# Fitting a nanobody to a BON domain

A small, partly helical protein poses a chemical problem for any binder. Covering its nonpolar side chains releases water favorably, but every polar group buried along with them needs a new partner. Here the target was a BON domain-containing protein from Blastopirellula, possibly one domain of it, and the binder was a nanobody (VHH).

Target sequence: MSAADRCLELANRVRHALELLGYPDLNHISCEASSTDEITLRGSTNSLYLRQAAHAVAQHVPGVQKVRNRIVVLDSAQPAV

Starting nanobody: QVQLQESGGGLVQAGGSLRLSCAASGTSFRIIATGWYRQAPGKERELVAGILSNGLTHYADSVKGRFTISRDNAKNTVYLQMNSLKPEDTAVYYCAVLALDRDVPLALFTYWGQGTQVTVSS

Modelled complex:
């Protein structure tokens, strides 16, 4: 199996794991393997919960060693203080 | 492997309250996320509320302000407090967990409970 095929397989596993959460707001989050063991998440969401949920799921998918989380939280006006 | 036991369902009048419990048991697992889902007759199952291992919570718009999800880590139990119940909340409620099996490097699984009926009468 080529390195490109392993990257596609890893990204597919992460996508399926994100689907298991069942959060419609995550449907537009892209996941790409930047190497055979590294996943980058991109997109936007309206809550810190959703960004952290996507990260936690991706991090625990078998074969993922590193997660780069580039999801932007658009509703950052939520109380932080 | 994770086993889930739901409890707390039943019949309640509109405006009333119920508290659902989801107790997780088993060996060699780490829970990443827990969710409560519901399915009304003729409808698709929908996420009601979720909680991450770090304590962050999420709610469906239809239950915000009325339902509260919480966790007791010592008991491996997640609760759904349902206040101001409406007939539209009538459904079978399911607990689901996303968990890592520590003994198997490829074992990230979703486990489902059997469901508990909630019926809200007018």
């Amino acid at each position: 199996m080529s390195a490109a095929d392993r990257c596609l397989e890893l990204a597919n596993r992460v996508r399926h794991a994100l689907e298991l959460l069942g959060y419609p707001d995550l449907n537009h989050i892209s996941c790409e393997a930047s190497s055979t063991d590294e996943i980058t998440l991109r997109g936007s969401t309206n809550s810190l919960y959703l960004r952290q949920a996507a990260h936690a799921v991706a991090q625990h998918v078998p074969g993922v060693q590193k997660v780069r989380n580039r999801i932007v939280v658009l509703d950052s006006a939520q109380p932080a203080v | 492997q994770v086993q889930l036991q739901e409890s707390g369902g039943g019949l309640v009048q509109a405006g009333g309250s119920l508290r659902l419990s989801c107790a997780a048991s088993g060996t060699s697992f780490r829970i990443i996320a827990t969710g409560w889902y519901r399915q009304a007759p003729g409808k698709e199952r929908e996420l009601v509320a979720g909680i991450l291992s770090n304590g962050l919570t999420h709610y469906a718009d239809s239950v915000k302000g009325r339902f509260t999800i919480s966790r007791d880590n010592a008991k491996n139990t997640v609760y759904l407090q349902m206040n101001s119940l409406k007939p539209e909340d009538t459904a079978v409620y399911y607990c689901a967990v996303l968990a890592l099996d520590r003994d198997v490097p490829l074992a990230l699984f979703t486990y489902w409970g059997q469901g508990t009926q909630v019926t809200v009468s007018s």

All structures and effects came from comparing computed models, and none was measured. Residues are numbered sequentially along each chain, without an antibody numbering scheme. Every mutation was in the nanobody, and each candidate was built from the best design so far and compared with it.

## CDR2 and the end of CDR3

The first candidate carried N54->E in CDR2. The starting nanobody had no reliable pose, so N54 had no assignable partner. Predicted binding was preserved. E54 only grazed target Q52, which suggested that the longer, acidic side chain found little to do, and the mutation was not kept.

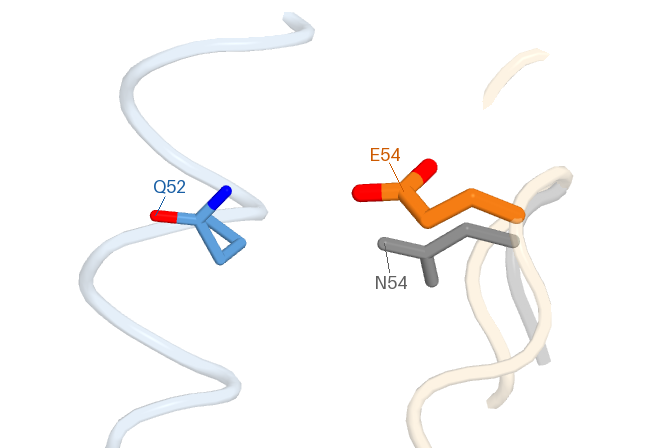
N54->E near target Q52, with the old side chain in gray, the new one in orange and target residues in blue. Dashes in these pictures mark polar contacts in a single prediction; the text follows the consensus of the predictions, so the two can differ.

T110->K changed a CDR3 residue whose contacts were likewise undefined. The modelled interaction benefited, and this became the best design so far. K110 packed on target L20 and hydrogen-bonded to the backbone of target L21. Lysine probably suited this helix end because its hydrocarbon stem can lie against a leucine while its amino group reaches exposed carbonyls.

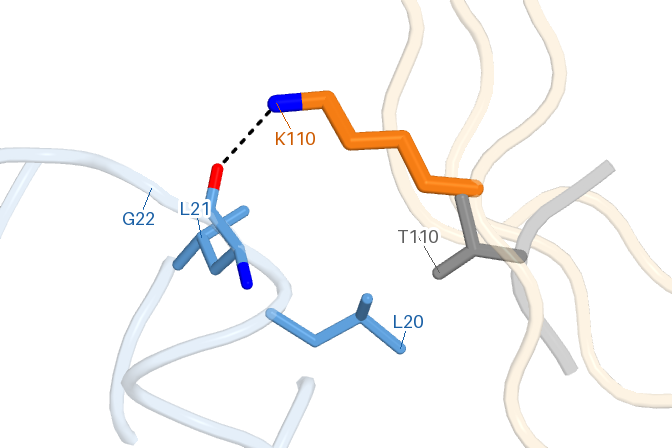
T110->K beside target L20, L21 and G22.

The next candidate was I32->N + G50->L + L98->F. I32 in CDR1 had packed on target A56 and H60, G50 in CDR2 had brushed target Y49, and L98 in CDR3 had rested on target L20 and L21. The variant was predicted to bind far less tightly, and no dependable pose remained. Polarity at 32 or crowding at 50 or 98 could each have been responsible.

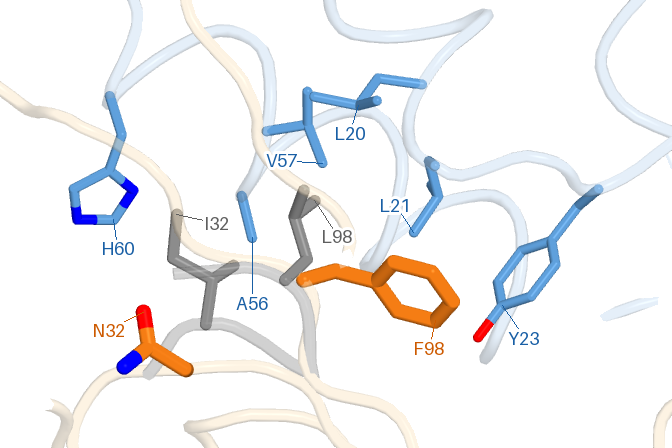
L98->F and I32->N laid onto the earlier design's pose, with target L20, L21, Y23, A56, V57 and H60.

K110->V replaced the lysine that contacted target L20 and the L21 backbone. This variant lost predicted affinity and could not be placed with confidence. Valine is short and branched, like the original threonine, and its side chain cannot donate a hydrogen bond, so it presumably could not anchor the loop.

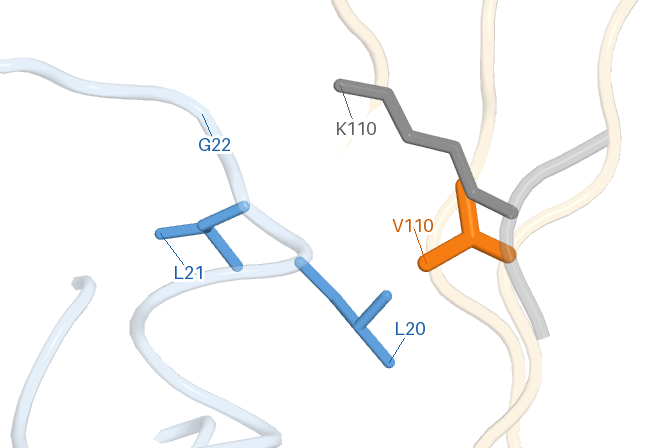
K110->V beside target L20, L21 and G22.

## The loops against the target's helices

In H58->D + A107->G + L108->I, the CDR2 histidine had packed on target Y49. In CDR3, A107 had lacked a steady contact, and L108 had only skimmed target A17, L20, V57 and V61. With these mutations, predicted binding improved, and all three were carried forward.

D58 still lay against Y49, G107 grazed target P62, and I108 packed on target H60 and V61. Nanobody L106 also shifted from target P62 to H16. The loop may have settled more snugly, although this comparison could not divide the credit.

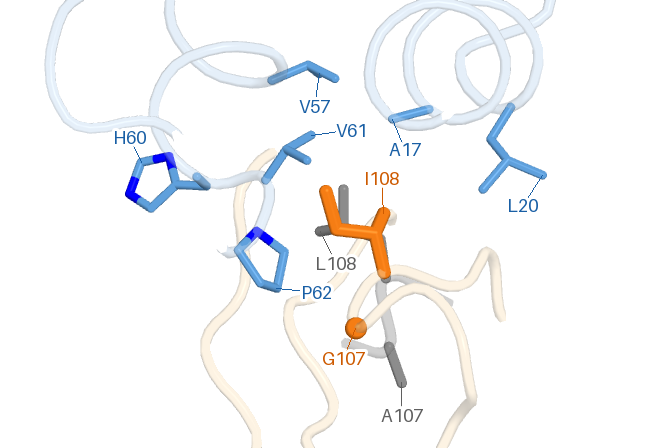
L108->I and A107->G among target A17, L20, V57, H60, V61 and P62.

I32->V + D58->W + F109->R altered the packing of I32 on target A56 and H60, that of D58 on target Y49, and a light touch of F109 on target L20. Set against the best design so far, it was a far weaker binder in the model, with no settled pose. Lost nonpolar surface, a bulky ring and a new charge were all possible causes.

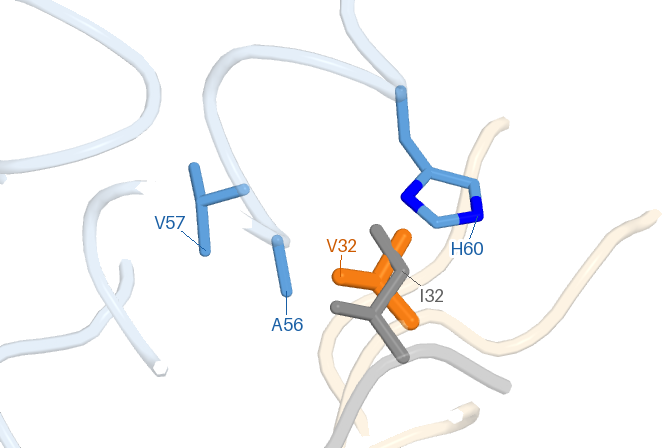
I32->V beside target A56, V57 and H60.

I32->P + L52->Q + L56->I changed three residues facing one target helix. I32 had covered target A56 and H60, L52 had covered Y49, Q52 and A53, and L56 had covered L48, Y49 and Q52. Computed binding was greatly diminished, and the pose became uncertain. Proline restricts the backbone, glutamine adds polarity and isoleucine moves a branch point, so any of them might have spoiled the fit.

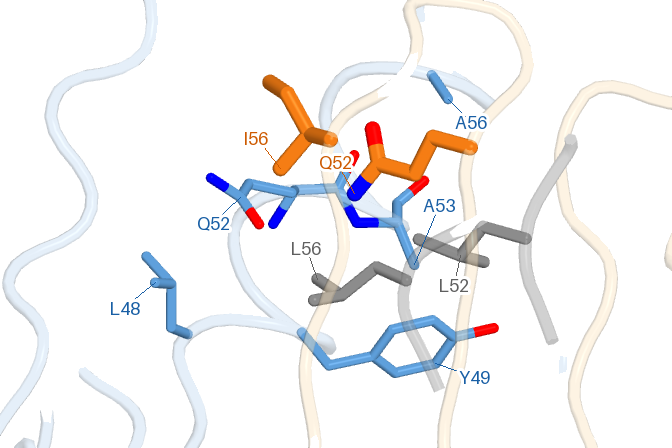
L52->Q and L56->I facing target L48, Y49, Q52, A53 and A56.

Then came R30->N + G107->L + K110->F. R30 and G107 had lightly touched target H60 and P62, respectively, while K110 had hydrogen-bonded to the backbone of target L20 and L21. The predicted interaction suffered severely, leaving no reliable pose. Loss of the lysine's hydrogen bonds was a plausible cause, but it was confounded with the other changes.

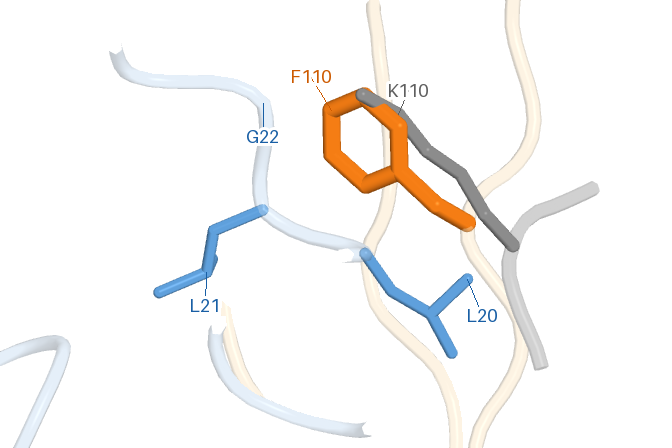
K110->F, one of this candidate's mutations, near target L20, L21 and G22.

K110->F was next made alone, replacing the same partner of the target's L20 and L21 backbone. This variant was expected to bind much less tightly and also lacked a trustworthy pose. The phenylalanine was therefore sufficient for a large loss. Nonpolar bulk apparently could not stand in for a hydrogen-bond donor here.

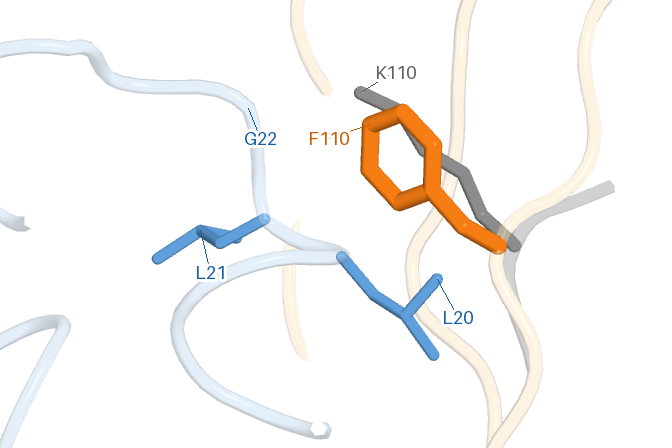
K110->F alone, near target L20, L21 and G22.

## CDR3 and its neighbors

L106->G removed a side chain that had packed on target R13 and H16. The variant gained predicted affinity and became the best design so far. G106 merely brushed target P62, so new contacts did not explain the gain. Leucine may have been a poor match for those polar residues, or glycine may have let the loop relax.

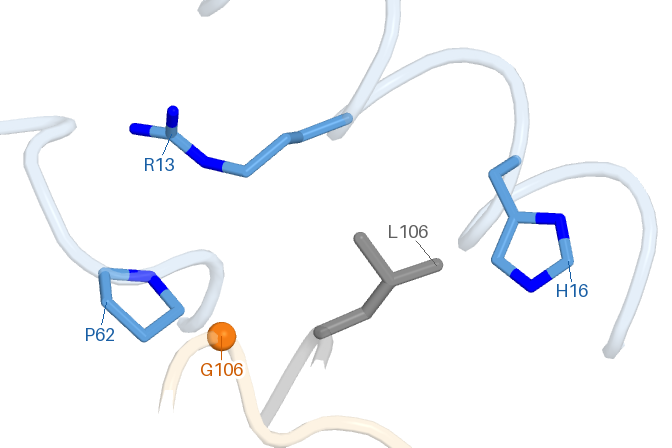
L106->G with target R13, H16 and P62.

L100->P + F109->L + K110->R lay wholly within CDR3. L100 had packed on target P62, F109 had grazed target L20, and K110 had both packed on L20 and bonded to its backbone. Once these were introduced, modelled binding weakened sharply. R110 kept the hydrogen bond without the packing, P100 barely reached target H60, and L109 had no steady partner. The hydrogen bond evidently was not enough when the packing around it was lost.

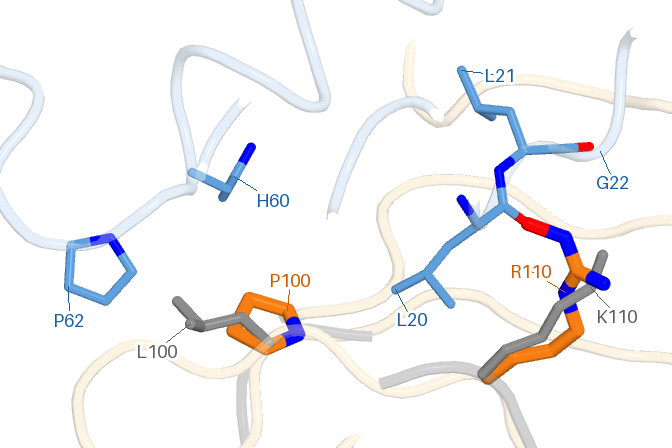
K110->R and L100->P with target L20, L21, G22, H60 and P62.

In I32->V + L52->V + G107->Q, I32 had rested on target A56, V57 and H60, L52 on target Y49, Q52 and A53, and G107 lightly on target P62. This candidate was a much weaker predicted binder, without a well-defined pose. The shorter valines may have left gaps along the helix, or glutamine may have strained a loop that had accommodated glycine.

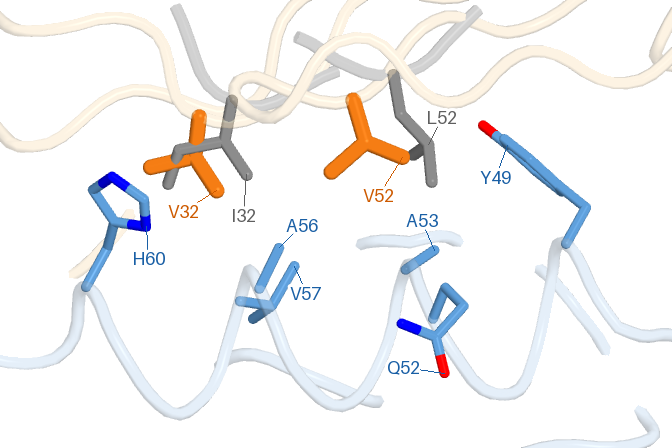
L52->V and I32->V facing target Y49, Q52, A53, A56, V57 and H60.

L52->V + L98->W + G106->M changed the same L52 contacts, the packing of L98 on target L20, L21 and V57, and the faint touch of G106 on target P62. Predicted binding fell steeply, and the model found no convincing placement. Tryptophan may have been too large for the leucine's site, as phenylalanine may have been earlier, but neither was tested alone.

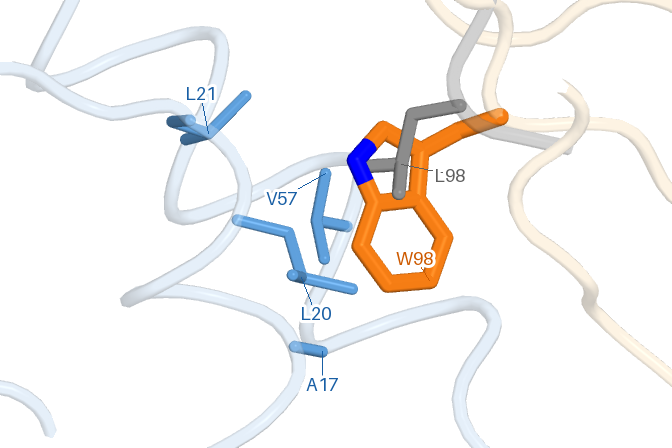
L98->W among target A17, L20, L21 and V57.

R30->I + V104->A + F109->Y acted at the margins. R30 had grazed target H60, V104 had no steady contact, and F109 had grazed target L20. The computed interaction benefited, and all three mutations were retained. I30 and Y109 made the same light touches, and A104 remained out of steady contact, so the contacts neither explained the improvement nor singled out a mutation.

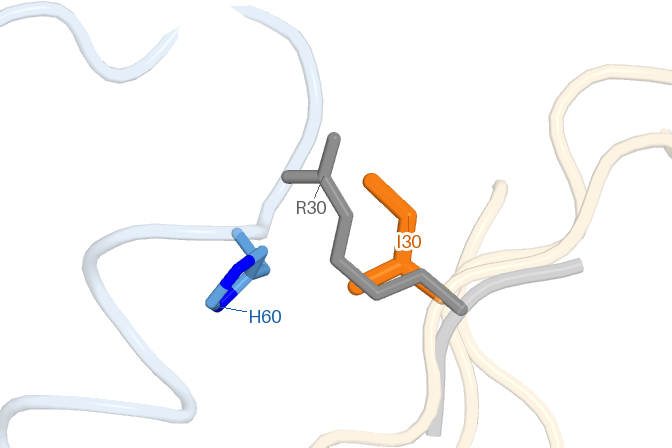
R30->I beside target H60.

## Around target Y49 and L20

D58->H restored the original residue where aspartate had packed on target Y49. The variant was predicted to bind less tightly and was set aside. H58 also packed on Y49, and nanobody K110 even gained a hydrogen bond to the target L21 backbone. Aspartate was thus favored in its own right, for a reason the contacts did not reveal.

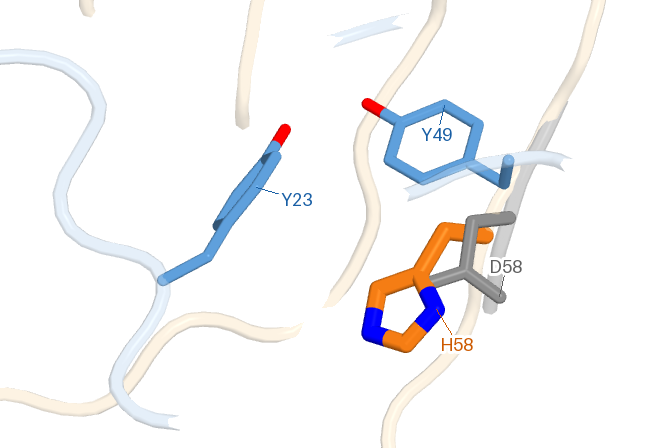
D58->H near target Y23 and Y49.

K110->N exchanged the lysine that packed on target L20 and bonded to its backbone. The variant lost affinity in the model, although N110 kept both interactions. Since asparagine is shorter and neutral, lysine's reach or positive charge probably added something at the helix end beyond the hydrogen bond itself.

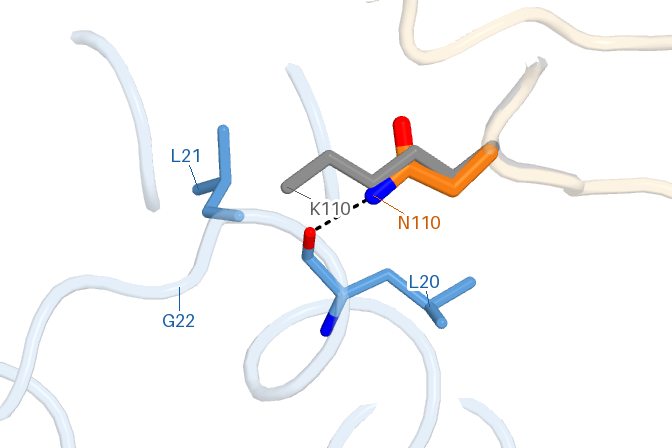
K110->N beside target L20, L21 and G22.

I30->V + A33->D + Y109->W changed residues that had lightly touched target H60, L21 and L20, respectively. With these in place, predicted binding weakened greatly. V30 and W109 kept their light touches, and D33 hydrogen-bonded to target Y49. However, nanobody L100 lost its packing on target P62, and the K110 hydrogen bond moved from the L20 backbone to that of L21. A charge beside a target leucine may have been costly and shifted the fit, though the larger ring at 109 could also have contributed.

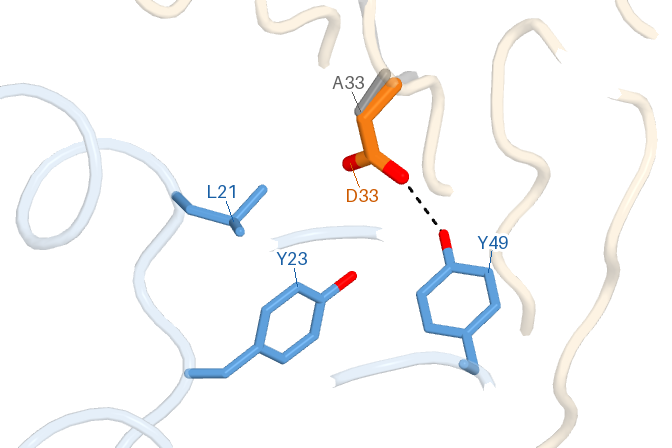
A33->D among target L21, Y23 and Y49.

D58->V put a nonpolar side chain in place of the aspartate against target Y49. Relative to the best design so far, it was a weaker computed binder. V58 still packed on Y49, and K110 again added a bond to the target L21 backbone. As with histidine, contact with the ring did not account for the result, which hinted that aspartate's charge or shape mattered.

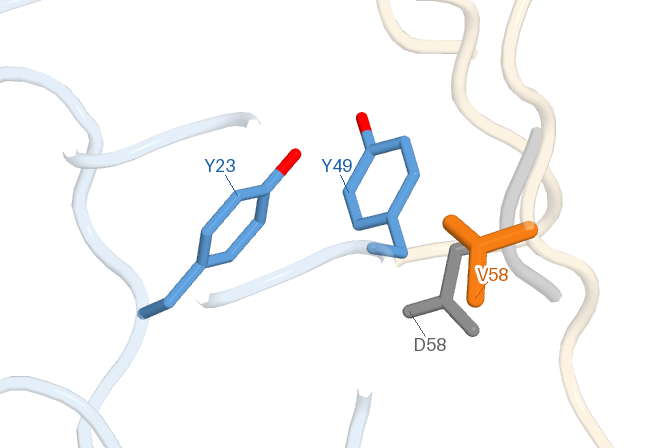
D58->V near target Y23 and Y49.

In T57->A + D58->S + L98->M, T57 had brushed target Y49, D58 had packed on it, and L98 had packed on target L20, L21 and V57. Predicted binding was diminished, although each replacement kept its predecessor's contacts. The loss was consistent with the other substitutions for D58, but alanine or the more flexible methionine might have shared the cost.

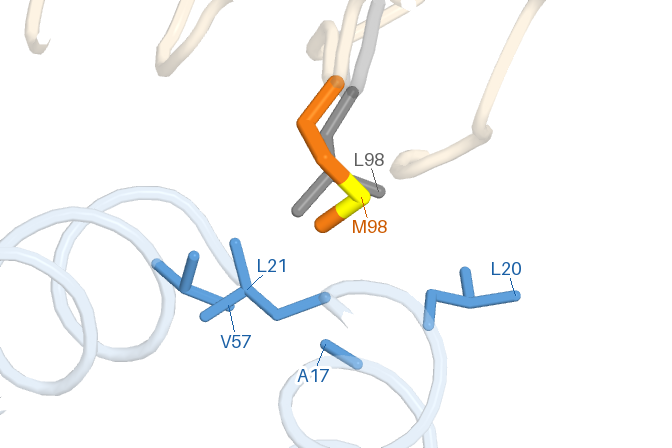
L98->M among target A17, L20, L21 and V57.

## The assembled interface

The best design overall carried R30->I + H58->D + V104->A + L106->G + A107->G + L108->I + F109->Y + T110->K. It was predicted to bind far better than the starting nanobody, and its modelled interface was confident.

Final nanobody: QVQLQESGGGLVQAGGSLRLSCAASGTSFIIIATGWYRQAPGKERELVAGILSNGLTDYADSVKGRFTISRDNAKNTVYLQMNSLKPEDTAVYYCAVLALDRDAPGGIYKYWGQGTQVTVSS

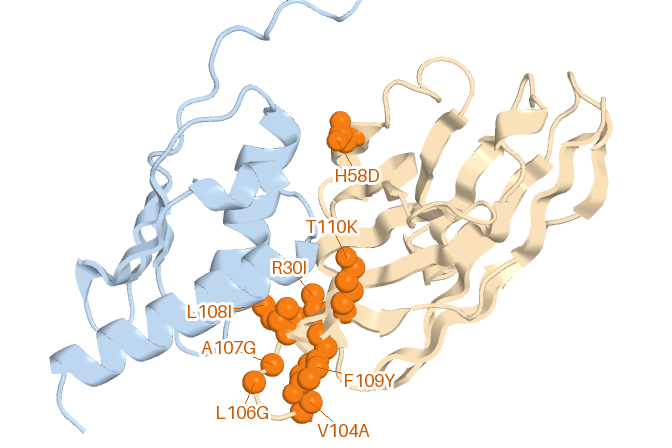
The whole final complex, with the target in pale blue, the nanobody in pale orange and side chains that differ from the start as orange spheres.

## What this target wants

The predictions favored a broad surface of medium-sized aliphatic side chains. Nanobody I32, L52 and L56 covered the target helix from L48 to H60, while L98 packed on target L20, L21 and V57. I108 met target A17, H60 and V61, L100 met target P62, and framework L47 met target Y23. Candidates that altered nanobody positions 32, 52, 56, 98 or 100 all fared worse, though always with other mutations present, so the case for keeping each residue was indirect.

The clearest preferences came from single mutations. At nanobody position 110, the models favored lysine, a long, charged donor able to pack on target L20 and bond to its backbone. At 58 they favored aspartate against target Y49, and at 106 they favored glycine over leucine.

The predictions argued against valine, phenylalanine or asparagine at 110 and histidine or valine at 58. More tentatively, they discouraged aromatic bulk at 98, a charge at 33, and shorter or polar side chains at 32 and 52. An added hydrogen bond did not by itself signal better predicted binding, and the favored design paired its polar anchor with close nonpolar packing.